Scientist: The site on this YigZ family protein from Silvimonas mixes glycines, greasy side chains and charged ones. That poses a chemical problem, because a binder must fit an uneven surface while compensating any polar groups it strips of water. Our starting point is a minibinder of 86 residues.

Target: MNNPHSSWSDPTPENAQPLKWRFTRATTMPTYTLAAPVHAELEIKKSRFLGSVLPVADRAAALAIIARTRSEHSAAAHVCWALLAGGESGMSDDGEPSGTAGRPMLSVLQHHHLDGVLGLVVRYYGGIRLGAGGLVRAYTDAIASAIKQAQVVLLTAKVTIEIEIPYADEARVRHWLMQSGHLLTAFSHAKLVRLCFITNASDQAIVEENLQNLTQGQVRFVDAAASAR

Starting binder: MESREEKLERAERLFKKALILKKQGDDEKTMEAEDELYEAAQEIMSLDQAIDLMEELFNMMDEMEDLDDDEFFEELDNIDIDSIFN

Modelled complex:
Amino acid sequence: MNNPHSSWSDPTPENAQPLKWRFTRATTMPTYTLAAPVHAELEIKKSRFLGSVLPVADRAAALAIIARTRSEHSAAAHVCWALLAGGESGMSDDGEPSGTAGRPMLSVLQHHHLDGVLGLVVRYYGGIRLGAGGLVRAYTDAIASAIKQAQVVLLTAKVTIEIEIPYADEARVRHWLMQSGHLLTAFSHAKLVRLCFITNASDQAIVEENLQNLTQGQVRFVDAAASAR
Amino acid sequence: MESREEKLERAERLFKKALILKKQGDDEKTMEAEDELYEAAQEIMSLDQAIDLMEELFNMMDEMEDLDDDEFFEELDNIDIDSIFN
């Protein structure tokens, strides 16, 4: 079964042999996060399902929210969650039958092409059994209902690119970066000009090609770890 | 012990049973059939596929809600859950 969210394209750099760098990561990123947390509440067979989807930067931020949620809802029967953030995924059924909560919630997040999000459902048990299929429906609907209220934000994966160029090329490269909307974040002047800028990961191959052309092949791409000297 | 094909046939029967019971408005028996289907699906497919199967069941319950009896049973006869494994 193909996951419809698995539209990851292999960004094979064409003719990448001249680069000093190894490409250190190929990541497939869903395209959207949320502008703000969203919430919904469902009542099913007297049980209350408090669903939330929250923008989060990484797993650590998500775990902090989960811990706070457990503290604030100490009487709840379950605090179930699903996470897509920072290139990681995770989920928890928190004592619900295996596969009945976390996985359905994660599936909803993936179907909506979300990333940088934490899905949470707090369940207060109502005393009436829902069954495993009913739980799958409840956890699916709690997250889907919350998402219906969402404003999504295009989440474009960013990369930091560091280059060294001859002084003769500096003005042309800085002008091109500005005109192309790539954010220059640092520079230094030594034997060569060193520039550091942020761009979309999806544009990295095109940006690198343009920089090769602008500098007539003189640009050098610096590994972030190597810059520690 | 059931063969994989016998397990698949039972899962398909449970899928159709859940649709029929939902159409009839018998919520308690629908829930029981959903539970049985989820367990049966896990015997023959991955957890991810079993969740996809349950999602398809729920979508079909919504889509078929407004069908008359003839239309309903015609759609029921066209169900092939094996296609969900692709």

Colleague: The structures and outcomes we discuss are computed, so they are plausible predictions that remain unmeasured. The starting binder has no well-defined placement on the target. Each step is compared with the incumbent, the best design so far.

Scientist: Characterise the binding outcome of Tyr38Phe in the binder.

Colleague: Predicted binding improves, and the swap is kept. The binder now settles, with Phe38 in its second helix lying against the target's Ala132, Gly133 and Val136. Removing the hydroxyl probably spares a polar group from burial on this nonpolar patch.

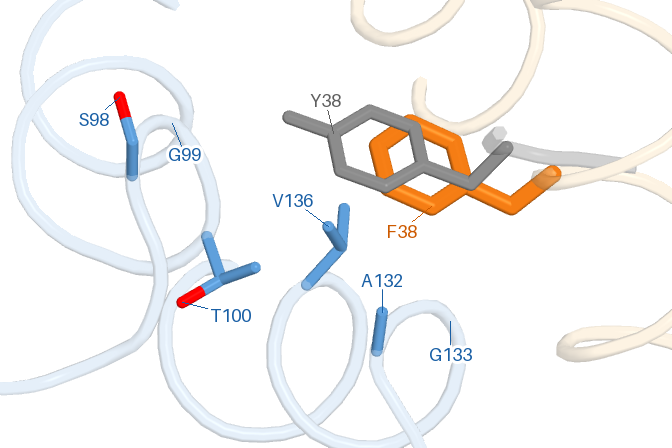
Tyr38Phe near the target's Ala132, Gly133 and Val136, with the old side chain gray, the new one orange and target residues blue. Here and below, any dashes link polar atoms that lie close in one sampled model; the text goes by what most predictions agree on, which may be fewer bonds.

Scientist: Verdict on Phe58Tyr?

Colleague: Strongly detrimental in the prediction. Phe58, in the binder's third helix, rests on the target's Val136, Arg137 and Thr140. With tyrosine the binder has no reliable placement, suggesting that the added hydroxyl finds no room or no partner.

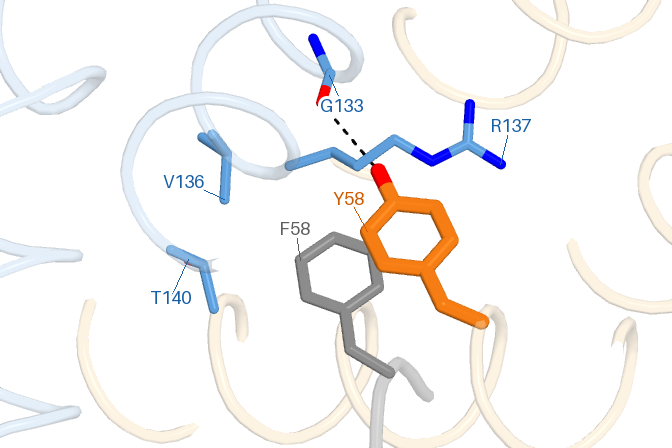
Phe58Tyr with the target's Val136, Arg137 and Thr140.

Scientist: Evaluate the effect of Asp62Glu on affinity.

Colleague: There is no discernible predicted effect, so Asp62 stays. Neither acid holds a steady target contact from this third-helix position. The binder shifts and its Met31 leaves the target's Leu130, at no evident cost.

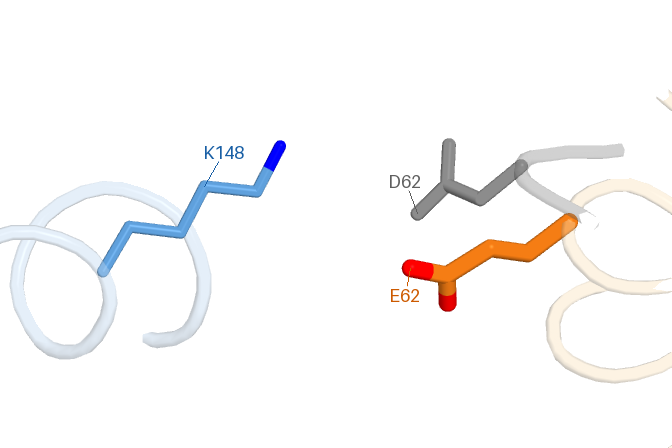
Asp62Glu with the target's Lys148.

Scientist: How does Phe38Ala fare?

Colleague: Predicted binding is greatly impaired, and the docking becomes uncertain. A methyl group presumably cannot cover the target's Ala132, Gly133 and Val136 as the ring does. Taken with tyrosine, this suggests a need for a large, wholly nonpolar side chain.

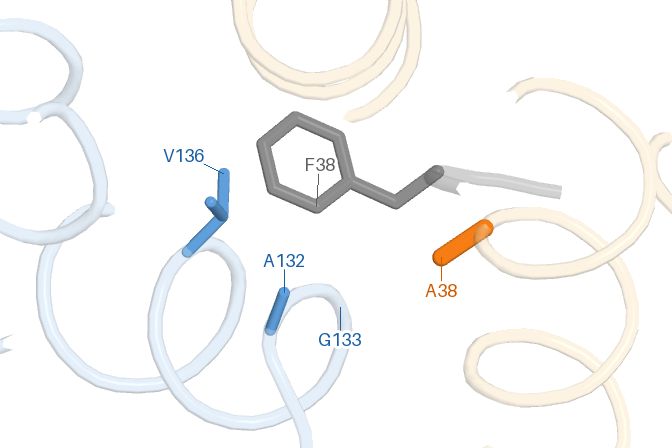
Phe38Ala with the target's Ala132, Gly133 and Val136.

Scientist: And the verdict on Asp48Asn?

Colleague: Very detrimental, as modelled. Asp48, in the third helix, forms a salt bridge with the target's Arg103, and with asparagine no dependable complex emerges. The amide is similar in size but neutral, which points to the charge as what matters.

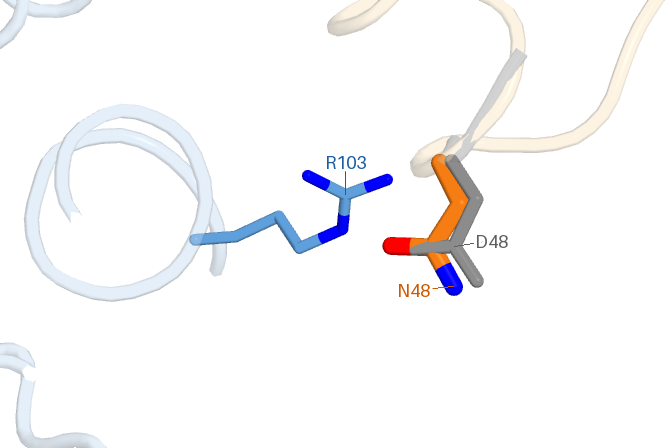
Asp48Asn, laid onto the incumbent's pose, with the target's Arg103.

Scientist: What does Glu28Leu do to affinity?

Colleague: Predicted affinity decreases. Glu28, in the second helix, only grazes the target's Lys45, yet leucine leaves the binder's position unresolved. So light a contact hardly explains that, though attraction between opposite charges may act across the gap.

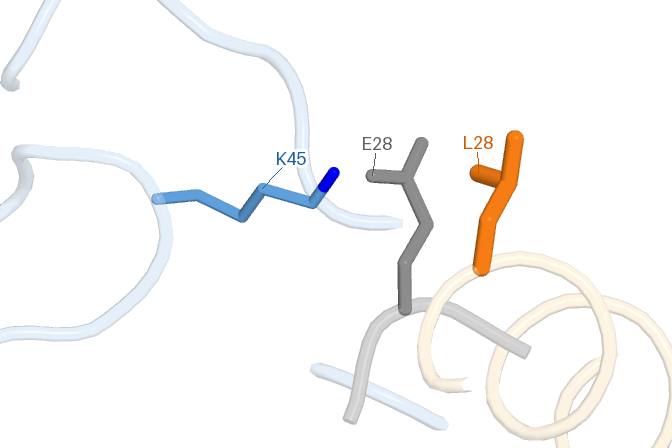
Glu28Leu with the target's Lys45.

Scientist: Characterise Glu28His.

Colleague: Predicted binding is impaired, again without a settled placement. Histidine is polar but carries no negative charge, so polarity alone seems not to replace an acid near the target's Lys45. Glu28 stays.

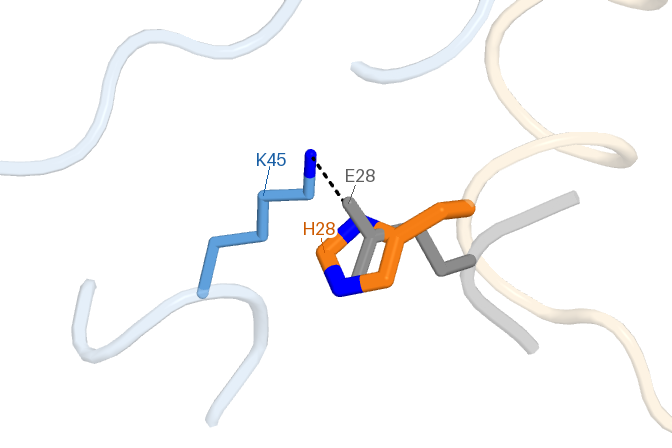
Glu28His with the target's Lys45.

Scientist: Verdict on Asp35Phe?

Colleague: Strongly detrimental in the model. Asp35, in the second helix, sits against the target's Gly131 and hydrogen-bonds to the backbone of Gly133 and Gly134, near the start of a helix. Backbone NH groups at a helix start typically need acceptors. A phenyl ring offers none and may crowd the site, which could explain why the docking is no longer defined.

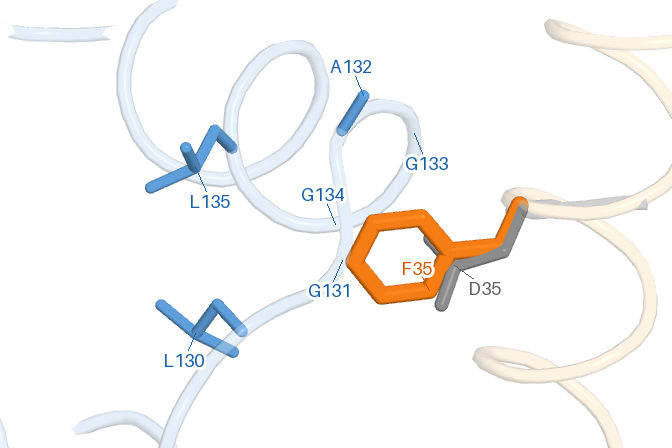
Asp35Phe, laid onto the incumbent's pose, with the target's Gly131, Gly133 and Gly134.

Scientist: Evaluate Asp52Glu.

Colleague: Predicted affinity is about the same, and Asp52 stays. From the third helix it forms a salt bridge with the target's Arg103, whereas Glu52 makes no lasting contact. The binder's Met31 also loses the target's Leu130. This particular bridge appears dispensable, at least when the charge remains.

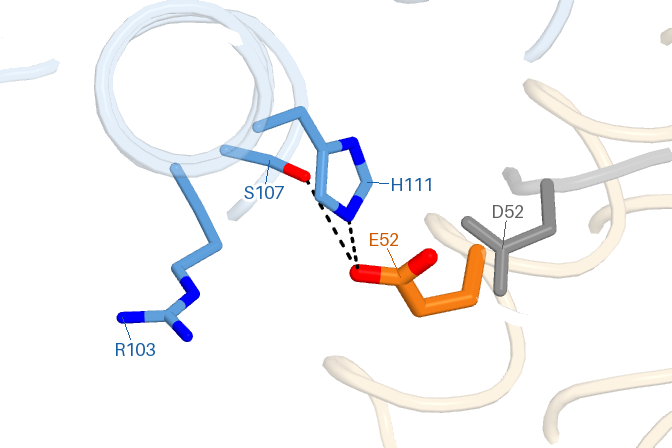
Asp52Glu with the target's Arg103, Ser107 and His111.

Scientist: What is the binding outcome of Ile51Thr?

Colleague: Predicted binding is impaired. Ile51, in the third helix, nestles against the target's Gly99, Arg103 and Pro104, while the threonine variant has no clear placement. Threonine keeps the branching but is smaller and polar, so it probably fills this space less well.

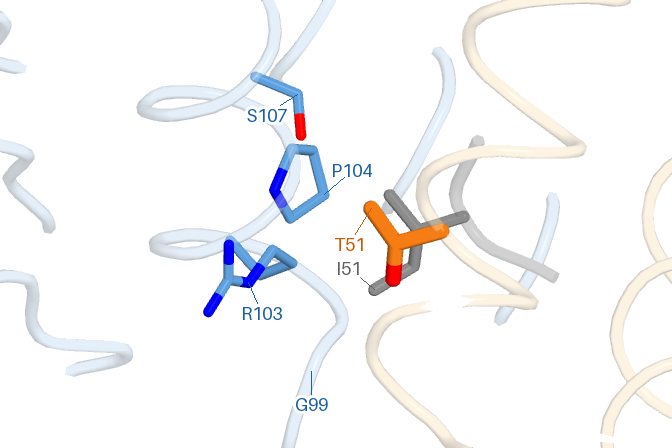
Ile51Thr with the target's Gly99, Arg103 and Pro104.

Scientist: Your verdict on Asp35Ser?

Colleague: Detrimental by prediction, with the complex poorly defined. Serine can hydrogen-bond, but it is shorter and uncharged, and probably cannot reproduce aspartate's hold on the backbone of the target's Gly133 and Gly134.

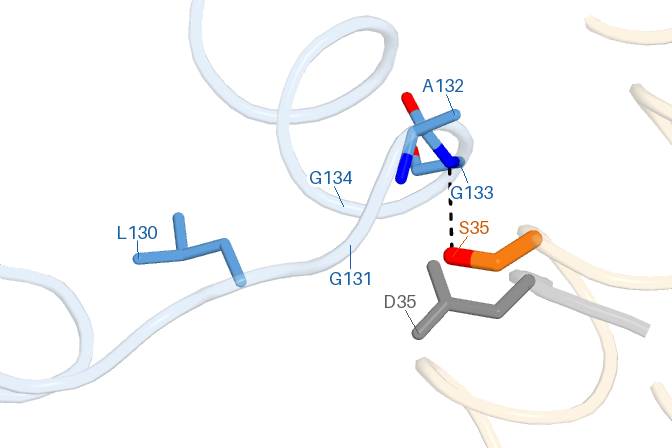
Asp35Ser with the target's Gly131, Gly133 and Gly134.

Scientist: How does Met31Leu affect affinity?

Colleague: Predicted affinity increases, giving a new incumbent. Met31, in the second helix, touches the target's Ile44, Lys45 and Leu130, while Leu31 at this stage retains only Lys45. The contacts don't explain the gain. Leucine is less flexible and may lose less freedom on binding, but that is conjecture.

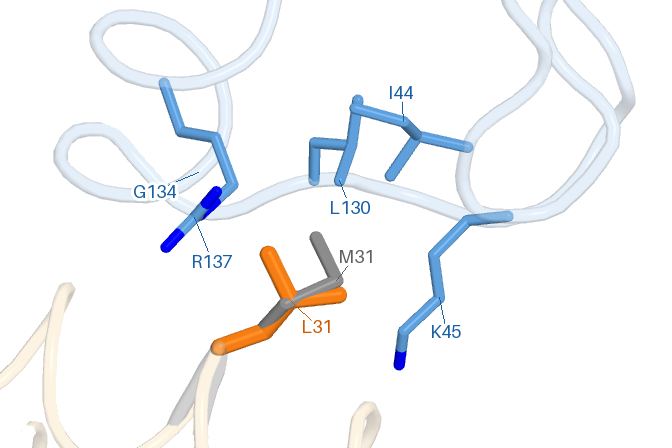
Met31Leu with the target's Ile44, Lys45 and Leu130.

Scientist: Characterise Asp35Leu.

Colleague: Predicted binding is severely impaired, and the binder finds no definite position. Leucine branches like aspartate but cannot accept hydrogen bonds from the target's Gly133 and Gly134. A similar shape does not appear to be enough.

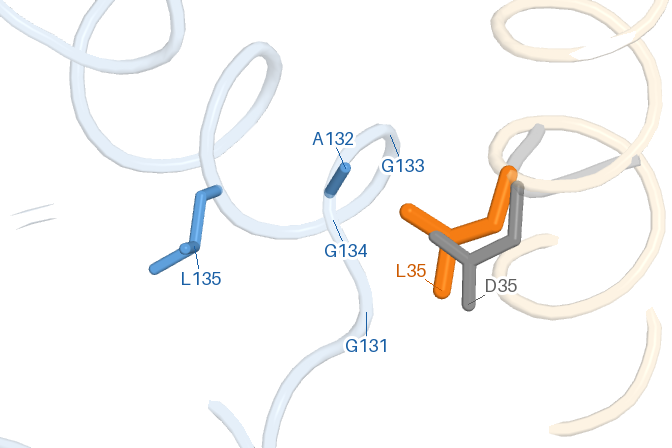
Asp35Leu, laid onto the incumbent's pose, with the target's Gly131, Gly133 and Gly134.

Scientist: Verdict on Glu34Asp?

Colleague: Beneficial in the prediction, and carried forward. Glu34, in the second helix, lies along the target's Arg137 and forms a salt bridge with it. Asp34 keeps the bridge but rests against Gly133, and the binder's Met61 now reaches Arg137. The shorter acid may allow a snugger fit.

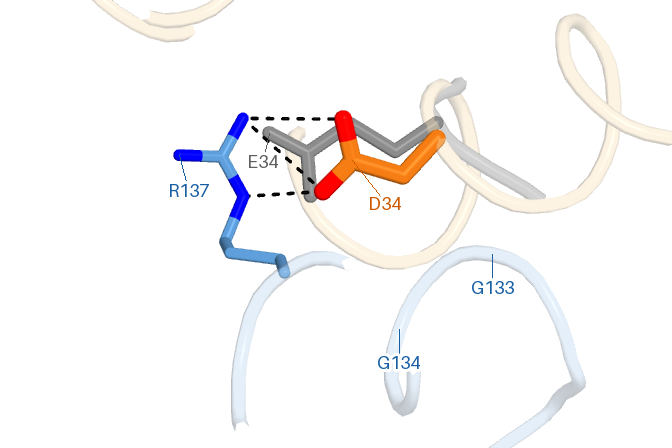
Glu34Asp with the target's Gly133, Gly134 and Arg137.

Scientist: Evaluate the effect of Asp35Asn.

Colleague: Predicted affinity decreases, so Asp35 stays. Asn35 keeps the contact with the target's Gly131 and the backbone bonds to Gly133 and Gly134, adding a bond to the Leu130 backbone and closer contact with Gly133. The binder's Leu31 gains Gly134, and its Asp34 moves from Gly133 to lie against Arg137. Since the hydrogen bonds survive, the missing charge is the likely cost, as a helix start carries partial positive charge. That fits every replacement here: all are uncharged, and the nonpolar ones fare worst.

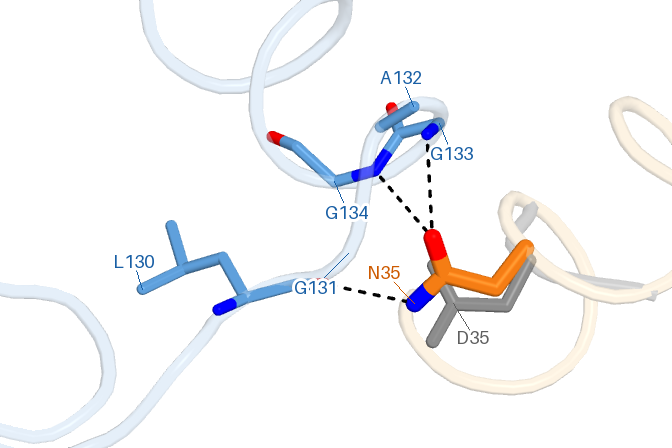
Asp35Asn, with the old binder laid onto the new pose, beside the target's Leu130, Gly131, Gly133 and Gly134.

Scientist: What is the outcome of Glu55Val?

Colleague: Predicted binding improves, and valine joins the incumbent. Glu55, in the third helix, leans on the target's Ser107 and His111, whereas Val55 meets Pro104 and Ser107. The binder's Asn59 now touches and hydrogen-bonds to His111, and its Asp34 lies against Arg137. A compact nonpolar group plausibly suits the proline ring while leaving His111 accessible.

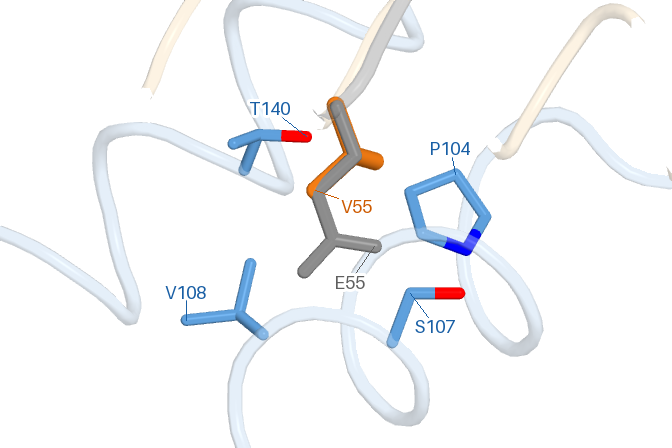
Glu55Val, with the old binder laid onto the new pose, beside the target's Pro104 and Ser107.

Scientist: And the verdict on Met54Asn?

Colleague: Beneficial, as computed, so it is kept. Both side chains touch the target's Val136 from the third helix, but the surroundings change. The binder's Ile51 gains Val136, its Phe58 extends to Asp141 and Ala144, and its Lys22 is no longer close to the like-charged Arg137. Meanwhile Phe38 loses Val136 and Val55 loses Ser107. The shorter side chain may let the helix seat better, since no hydrogen bond to the target appears for the amide.

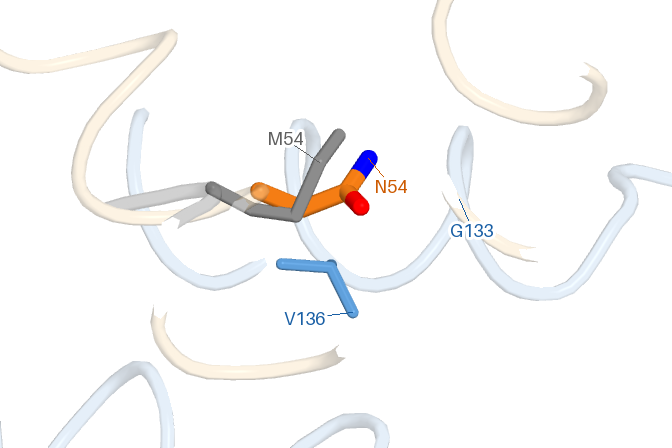
Met54Asn with the target's Gly133 and Val136.

Scientist: Evaluate the effect of Asp52Asn on affinity.

Colleague: Predicted affinity falls sharply, and the swap is dropped. The salt bridge with the target's Arg103 dwindles to a glancing touch. The binder's Ile51 loses Arg103 and Val136, and its Glu28 loses the salt bridge it has by now formed with Lys45. Leu31 gains Arg137, but Lys22 again approaches that positive charge. Glutamate is tolerated without the bridge, albeit in an earlier incumbent, so negative charge probably matters more here than the exact pairing.

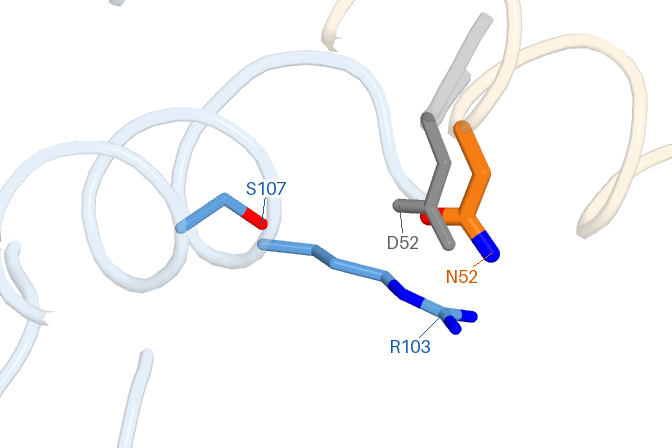
Asp52Asn with the target's Arg103 and Ser107.

Scientist: Which design comes out best overall?

Colleague: The one carrying Met31Leu/Glu34Asp/Tyr38Phe/Met54Asn/Glu55Val. It is predicted to bind far better than the start, with a well-defined interface.

Final binder: MESREEKLERAERLFKKALILKKQGDDEKTLEADDELFEAAQEIMSLDQAIDLNVELFNMMDEMEDLDDDEFFEELDNIDIDSIFN

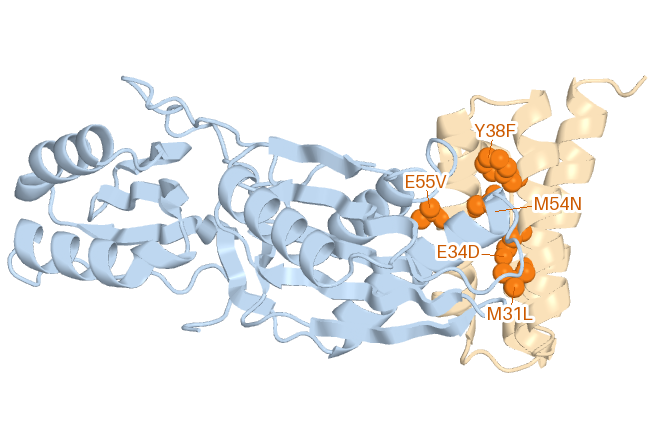
The whole final complex, with the target pale blue, the binder pale orange and side chains that differ from the start as orange spheres.

Scientist: So what does this target want from a binder?

Colleague: The predictions favor acids facing its positive groups. The binder's Asp35 meets the backbone of the target's Gly133 and Gly134, Asp48 and Asp52 pair with Arg103, Asp34 with Arg137, and Glu28 with Lys45. Asp62 ends up paired with Lys148, though no step tests removing its charge. Length matters in places: aspartate is preferred to glutamate at 34, while either serves at 52 and 62.

They also favor closely fitted nonpolar groups. The binder's Phe38 covers the target's Ala132 and Gly133, and Phe58 spans Arg137, Thr140, Asp141 and Ala144. Ile51 sits among Gly99, Arg103, Pro104 and Val136, with Val55 on Pro104, and in the final complex Leu31 reaches Ile44, Lys45 and Leu130. Beside Val136, the shorter Asn54 is preferred to methionine.

The changes to avoid, on these predictions, are removing the negative charge at binder positions 28, 35, 48 or 52, putting a hydroxyl on either interface phenylalanine, and trading Phe38 or Ile51 for something smaller. Above all, keep nonpolar bulk out of position 35, where the target's backbone appears to need a charged hydrogen-bond acceptor.